Biochemist: The target is a Panacea domain-containing protein from Acinetobacter: MDNKKYTAMDIANYIVNLVNVPDKKLCTLTHIKLQKILYYVQATYMAKNGGTPLFTNDIEKWQYGPVVREVYSEFKDFGISHINTTRSYLVREEKGNFQLVDTDICAIENDINISSHIKEVFNCLKDISAFDLVDRTHEEPMWKDLKHEILSRNTVLKYTSEEMTEYFTNHPLI

The starting minibinder is: MSEEQREIMEEIRERFKKEAEKRKGEDPEQFKELFADRMLISVTKKFGIEPDEATKYVKEFLAQ

A model of the two together, with the target as the first chain:
Amino acid sequence: MDNKKYTAMDIANYIVNLVNVPDKKLCTLTHIKLQKILYYVQATYMAKNGGTPLFTNDIEKWQYGPVVREVYSEFKDFGISHINTTRSYLVREEKGNFQLVDTDICAIENDINISSHIKEVFNCLKDISAFDLVDRTHEEPMWKDLKHEILSRNTVLKYTSEEMTEYFTNHPLI
Amino acid sequence: MSEEQREIMEEIRERFKKEAEKRKGEDPEQFKELFADRMLISVTKKFGIEPDEATKYVKEFLAQ
Repeated sequence: MDNKKYTAMDIANYIVNLVNVPDKKLCTLTHIKLQKILYYVQATYMAKNGGTPLFTNDIEKWQYGPVVREVYSEFKDFGISHINTTRSYLVREEKGNFQLVDTDICAIENDINISSHIKEVFNCLKDISAFDLVDRTHEEPMWKDLKHEILSRNTVLKYTSEEMTEYFTNHPLI
Repeated sequence: MSEEQREIMEEIRERFKKEAEKRKGEDPEQFKELFADRMLISVTKKFGIEPDEATKYVKEFLAQ
């Protein structure tokens, strides 16, 4: 790995692009399902790569399972709708200013190790409903053991690299 | 709407009632979004229509 770090927004936009190519007829993606796919992409990548994350953002433990807050903020206004377009997002520059960036989809596609991993996870999950994915995440100890604290909403709890790596090494999705 | 499509929509309505009762007391807006995801999958595949068109059916169903 050459120390290139993707943001979760870049990976989310790549997934949105995957679902919306013409050959992916009858595939749907809502913002809640997008969050579950991101979680599995990150956690399974960590399991296969010694705990190395695919994207830089934290994953939080919410009532309906894992959420990347930055991605939630950008896609939540789709509400009940299929996500049919990628989103530009703000990045803080070194001088403290913000820059609006677009995801370079082609750069991700050409990073074969990364794009092959995302496609594998996506194809595994694409026909599973968000309901079923939420239920699956609720049965994982990382969420289940903390259910009461998560539902209290007193503190923001996060999935750790260590727990995701350990769980998915022993319970591989792919 | 065909008779088959009408039957599919009735199955969706019965499933909505069942899931809503099971999740009573939870955030109703997040429940609707979760159900919309399931509905999009079902309508898209069973009606053989594109996701953006399926979204129209979901919006109509949930606007009640």

Structural biologist: Every structure and outcome here is predicted rather than measured.

Biochemist: In the binder's helix 2, Ala36 touches target Ile80 and Lys45 forms a salt bridge with target Asp127. Would Ala36Leu/Lys45Phe hurt binding?

Structural biologist: Yes, it's predicted to hurt badly, leaving no reliable pose. Phenylalanine cannot pair with aspartate, and leucine may crowd Ile80.

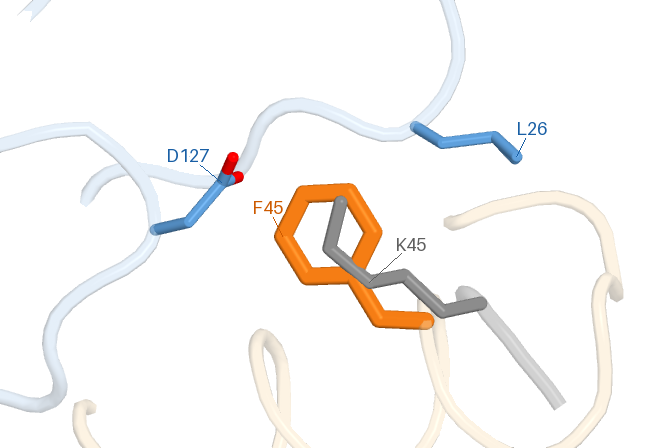
Lys45Phe overlaid on the earlier pose near target Leu26 and Asp127, with the old side chain gray, the new orange and target residues blue. Only one of the repeated predictions is pictured each time, with dashes for its possible hydrogen bonds; a bond that most other predictions lack is treated as absent in the text.

Biochemist: Along helix 2, Gln30 meets target Tyr64, Glu33 hydrogen-bonds to target His31, and Leu40 rests on target Thr28 and His82. Which way does binding move with Gln30Ile/Glu33Leu/Leu40Ile?

Structural biologist: Sharply downward in the prediction, with no trustworthy placement. Isoleucine branches close to the backbone and may fit poorly, but the causes can't be separated.

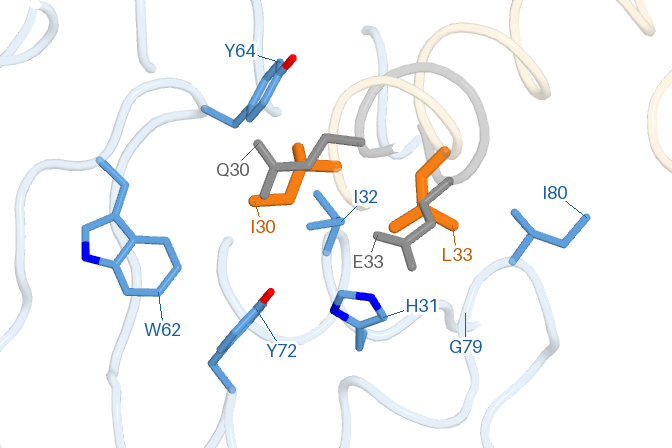
Glu33Leu and Gln30Ile near target His31, Tyr64 and Ile80.

Biochemist: Loop residue Glu26 hydrogen-bonds to target Tyr64; Leu34, in helix 2, sits among target Ile32, Tyr64, Ala130 and Phe131. Should I prioritize Glu26Asp/Leu34Tyr?

Structural biologist: Yes; predicted binding rises, making this the working design. Asp26 keeps the hydrogen bond, and Tyr34 also reaches target Val134, possibly filling that hydrophobic patch better.

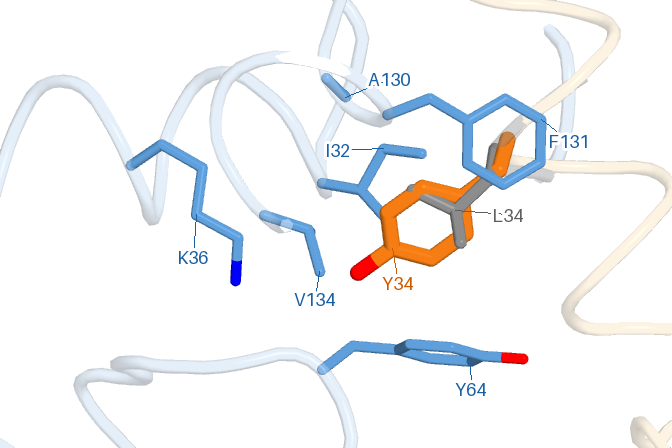
Leu34Tyr among target Ile32, Tyr64, Phe131 and Val134.

Biochemist: Loop residue Arg23 lies on target Phe131, Thr44 in helix 2 on target Leu26 and Thr28, and Asp52 in helix 3 hydrogen-bonds to target Asn84. Does Arg23Thr/Thr44Leu/Asp52Asn improve binding?

Structural biologist: No, predicted binding is much worse, and the pose uncertain. Threonine may fall short of Phe131, or leucine may crowd its site.

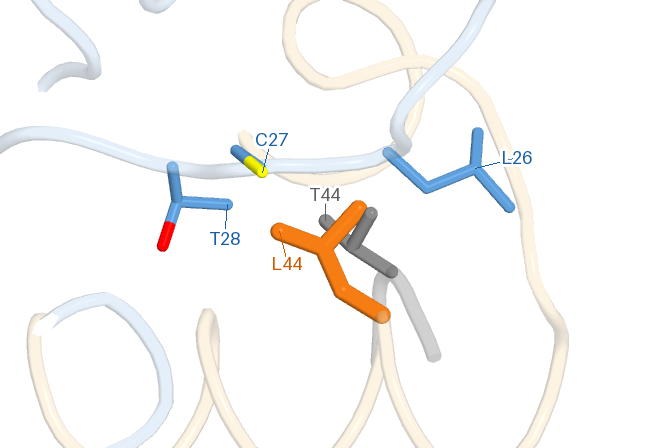
Thr44Leu overlaid on the earlier pose beside target Leu26 and Thr28.

Biochemist: Glu19, in helix 1, grazes target Phe131; Ile41, in helix 2, contacts target Ser129. Is binding impaired by Glu19Trp/Ile41Met?

Structural biologist: Yes, in the model. Trp19 settles against Phe131 and Met41 extends to target Asp127 and Ile128, so the contacts don't explain the decline.

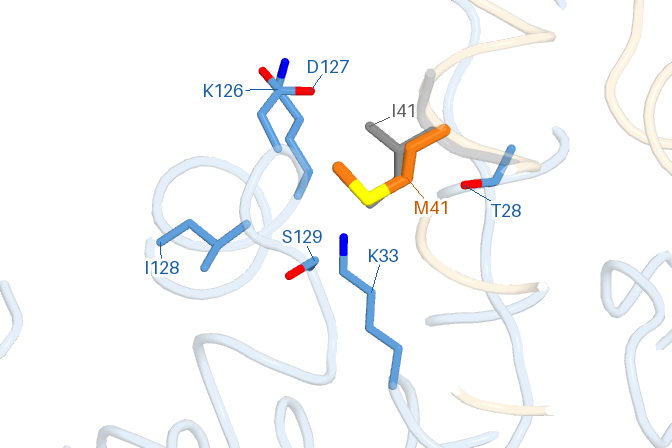
Ile41Met beside target Asp127, Ile128 and Ser129.

Biochemist: In helix 2, Glu33 bonds to target His31, while Arg38 touches target Ser129 and pairs with target Asp132. Loop residue Ile49 brushes target Leu26. Would Glu33Leu/Arg38Asp/Ile49Val hurt?

Structural biologist: No, it's predicted to help, and becomes the working design. Leu33 nestles against target Ile32, Gly79 and Ile80, Asp38 keeps Ser129, and Val49 stays peripheral. Binder Lys59 gains a hydrogen bond to target Ser81. Hydrophobic packing may outweigh the lost polar bonds.

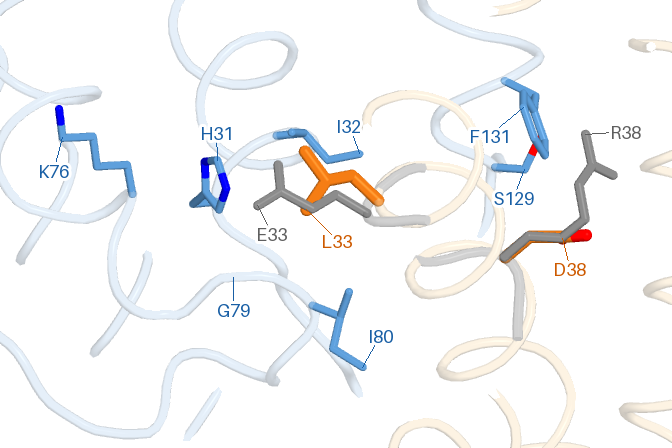
Glu33Leu and Arg38Asp near target Ile32, Ile80 and Ser129.

Biochemist: Arg23 lies on target Phe131 and pairs with target Asp135. Thr55, in helix 3, touches target Ser81 and hydrogen-bonds to target His82's backbone. Where does Arg23Tyr/Thr55Leu take binding?

Structural biologist: Far downward, by prediction. Tyr23 retains Phe131 but offers Asp135 only a hydrogen bond. Leu55 meets target Ile80 but lacks threonine's hydroxyl. Nearby hydrogen bonds vanish too, suggesting a loosened helix 3.

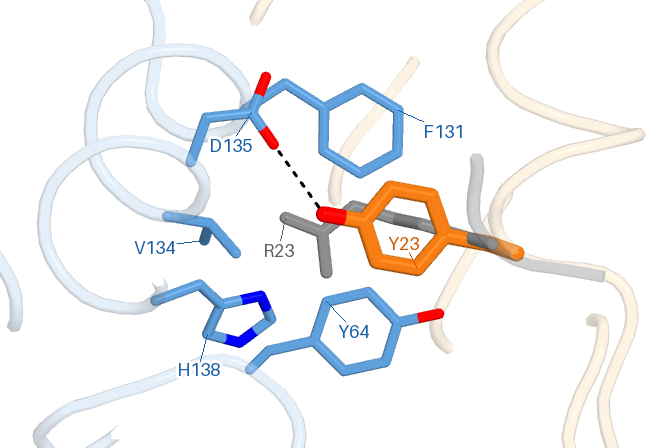
Arg23Tyr near target Tyr64, Phe131 and Asp135, with the old binder overlaid on the new pose.

Biochemist: In helix 3, Pro51 contacts target Lys25, Thr28 and His82, and Leu62 contacts target Ile80. Should I prioritize Pro51Gly/Leu62Ala?

Structural biologist: No; predicted binding falls steeply. Both smaller residues hardly reach the target, and glycine probably also sacrifices proline's rigidity.

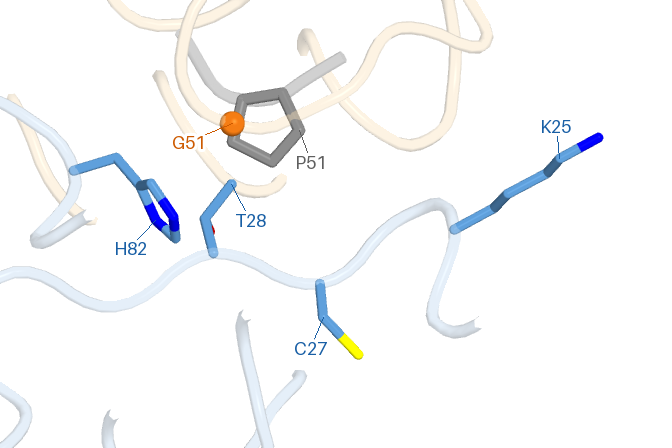
Pro51Gly near target Lys25, Thr28 and His82.

Biochemist: Gln30 leans on target Tyr64, and Leu40 on target Thr28 and His82. Does Gln30Leu/Leu40Glu improve binding?

Structural biologist: No, it's predicted to worsen. Leu30 keeps Tyr64, but Glu40 loses His82, and helix 3 sheds hydrogen bonds. A charge may be unwelcome where leucine packed.

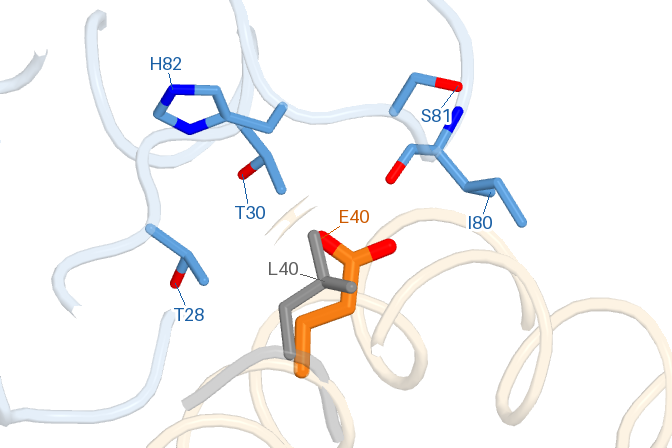
Leu40Glu near target Thr28 and His82.

Biochemist: Asp26 now only skims target Tyr64 and Phe131, while Asp38 touches target Ser129. Is binding impaired by Asp26Ser/Asp38Glu?

Structural biologist: Yes, the prediction has it impaired. Local contacts change little, though binder Asp52 and Thr55 lose distant hydrogen bonds. The cause is unclear.

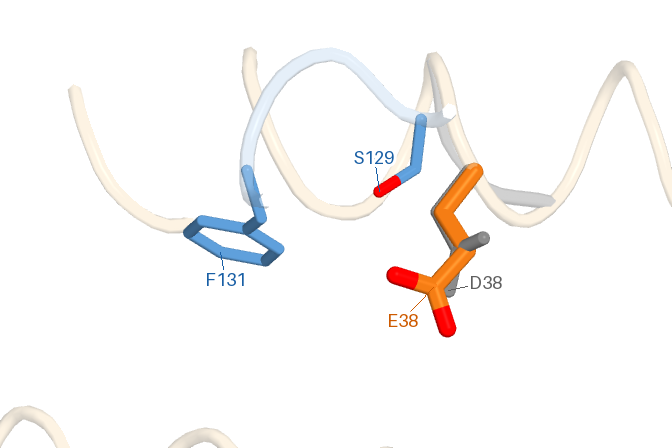
Asp38Glu near target Ser129 and Phe131.

Biochemist: In helix 2, Gln30 contacts target Tyr64 and Phe35 grazes target Phe131. Would Gln30Tyr/Phe35Met hurt?

Structural biologist: Yes, it's expected to. Both replacements pack against those rings, but binder Leu40 loses target His82 and binder Lys45 nears target Lys126. That like-charge approach might contribute.

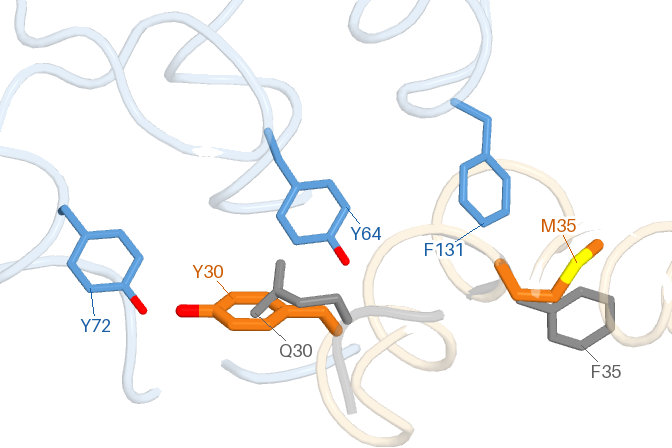
Gln30Tyr and Phe35Met near target Tyr64 and Phe131.

Biochemist: Arg23 engages target Phe131 and Asp135. In helix 3, Val58 skims target Ile80, while Lys59 lies on it and bonds to target Ser81. Which way does Arg23Pro/Val58Asn/Lys59Arg move binding?

Structural biologist: Steeply downward in the model, without a credible pose. Proline cannot form arginine's salt bridge, and asparagine may destabilize the helix.

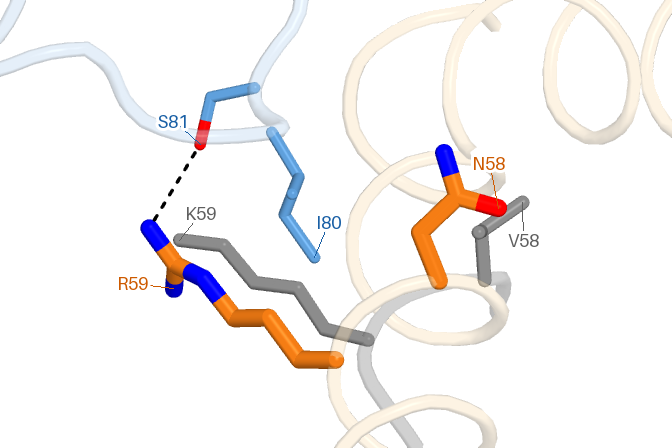
Lys59Arg and Val58Asn near target Ile80 and Ser81.

Biochemist: Glu19 is at the edge of target Phe131, and Leu40 spans target Thr28 and His82. Should I prioritize Glu19Arg/Leu40Ile?

Structural biologist: No; predicted binding drops heavily, although Arg19 forms salt bridges with target Asp132 and Asp135. Ile40 loses His82, and binder Asp52 and Thr55 lose hydrogen bonds. Leucine's shape may matter, beyond its hydrophobicity.

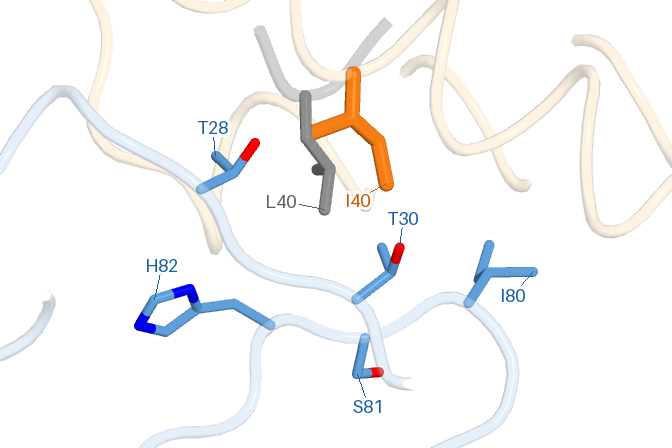
Leu40Ile near target Thr28 and His82.

Biochemist: Loop residue Glu50 brushes target Lys25, and Leu62 rests on target Ile80. Does Glu50Ser/Leu62Tyr improve binding?

Structural biologist: No, it's predicted to be roughly neutral, so the working design stays. Ser50 remains marginal and Tyr62 keeps Ile80, suggesting tolerant edges.

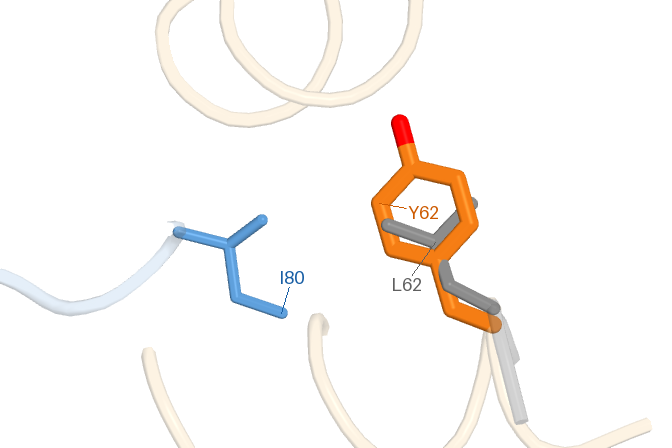
Leu62Tyr beside target Ile80.

Biochemist: Tyr34 covers the target patch from Ile32 to Val134, Asp38 meets target Ser129, and Glu50 skims target Lys25. Is binding impaired by Tyr34Ile/Asp38Gln/Glu50Gln?

Structural biologist: Yes, severely, in the prediction. Gln38 keeps Ser129 and Gln50 stays peripheral, but Ile34 misses Val134, which plausibly reflects a need for the larger ring.

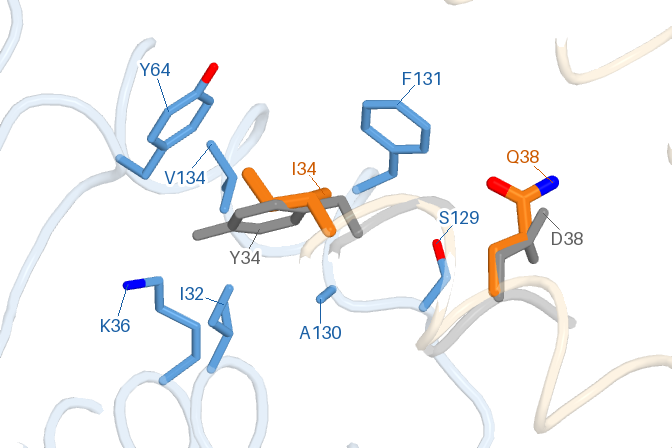
Tyr34Ile and Asp38Gln near target Ser129, Phe131 and Val134.

Biochemist: Asp52 hydrogen-bonds to target Asn84, and Leu62 contacts target Ile80. Would Asp52Leu/Leu62Met hurt?

Structural biologist: No, it should help, the model says, and it becomes the working design. Leu52 lies against Asn84 without that bond, Met62 only grazes Ile80, and binder Asp27 gains a backbone hydrogen bond to target Tyr64. The local contacts don't explain the gain.

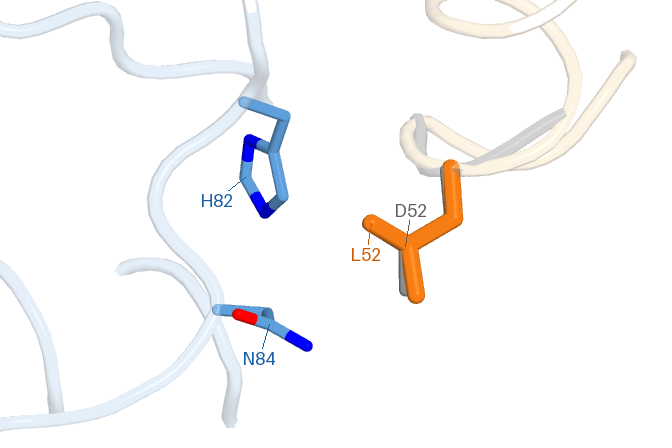
Asp52Leu near target His82 and Asn84.

Biochemist: Arg23 engages target Phe131 and Asp135, and Ala36 touches target Ile80. Asp37, in helix 2, hydrogen-bonds to target Thr30 and target Ala130's backbone. Where does Arg23Lys/Ala36Leu/Asp37Phe take binding?

Structural biologist: Far downward, as predicted, with no dependable pose. Phenylalanine cannot make aspartate's hydrogen bonds, and the added bulk may obstruct helix 2.

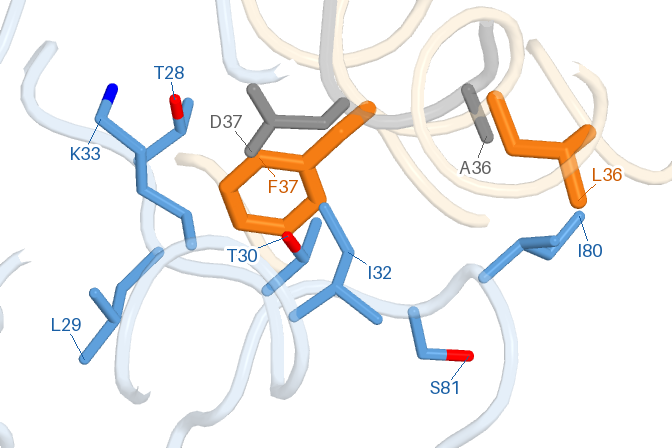
Asp37Phe and Ala36Leu overlaid on the earlier pose near target Thr30, Ile32 and Ile80.

Biochemist: Which design comes out best?

Structural biologist: The one combining Glu26Asp/Leu34Tyr, Glu33Leu/Arg38Asp/Ile49Val and Asp52Leu/Leu62Met. It has a confident modelled interface and is predicted to bind far better than the start: MSEEQREIMEEIRERFKKEAEKRKGDDPEQFKLYFADDMLISVTKKFGVEPLEATKYVKEFMAQ

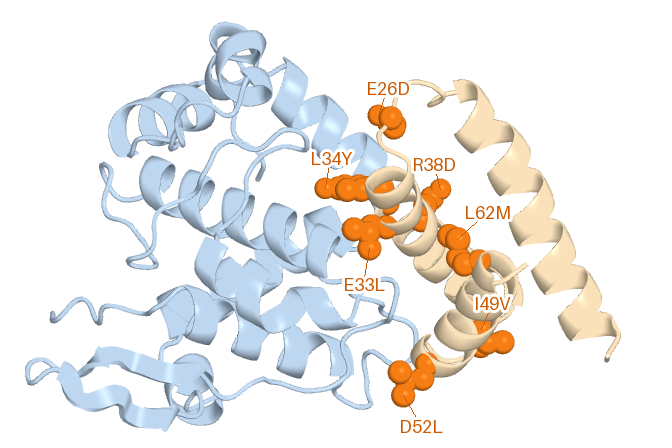
The final complex, with the target pale blue, the binder pale orange and mutated side chains as orange spheres.

Biochemist: What does this target want from a binder?

Structural biologist: Mutations always come in groups here, so individual preferences are inferences. The predictions favor a closely fitted helix 2: leucine at 33 against target Ile32 and Ile80, tyrosine at 34 reaching target Val134, small alanine at 36, hydrogen-bonding aspartate at 37, and leucine at 40 against target Thr28 and His82.

Around that, they favor binder Arg23 and Lys45 pairing with target Asp135 and Asp127, and binder Pro51, Thr55 and Lys59 holding the target's loop from Ile80 to His82. Binder position 52 accepts leucine, and 62 tolerates several large side chains.

They disfavor variants that replace Arg23 or Leu40, enlarge Ala36, or remove the polar groups at 37 and 55. Extra contacts from position 19 bring no predicted gain in the combinations tried.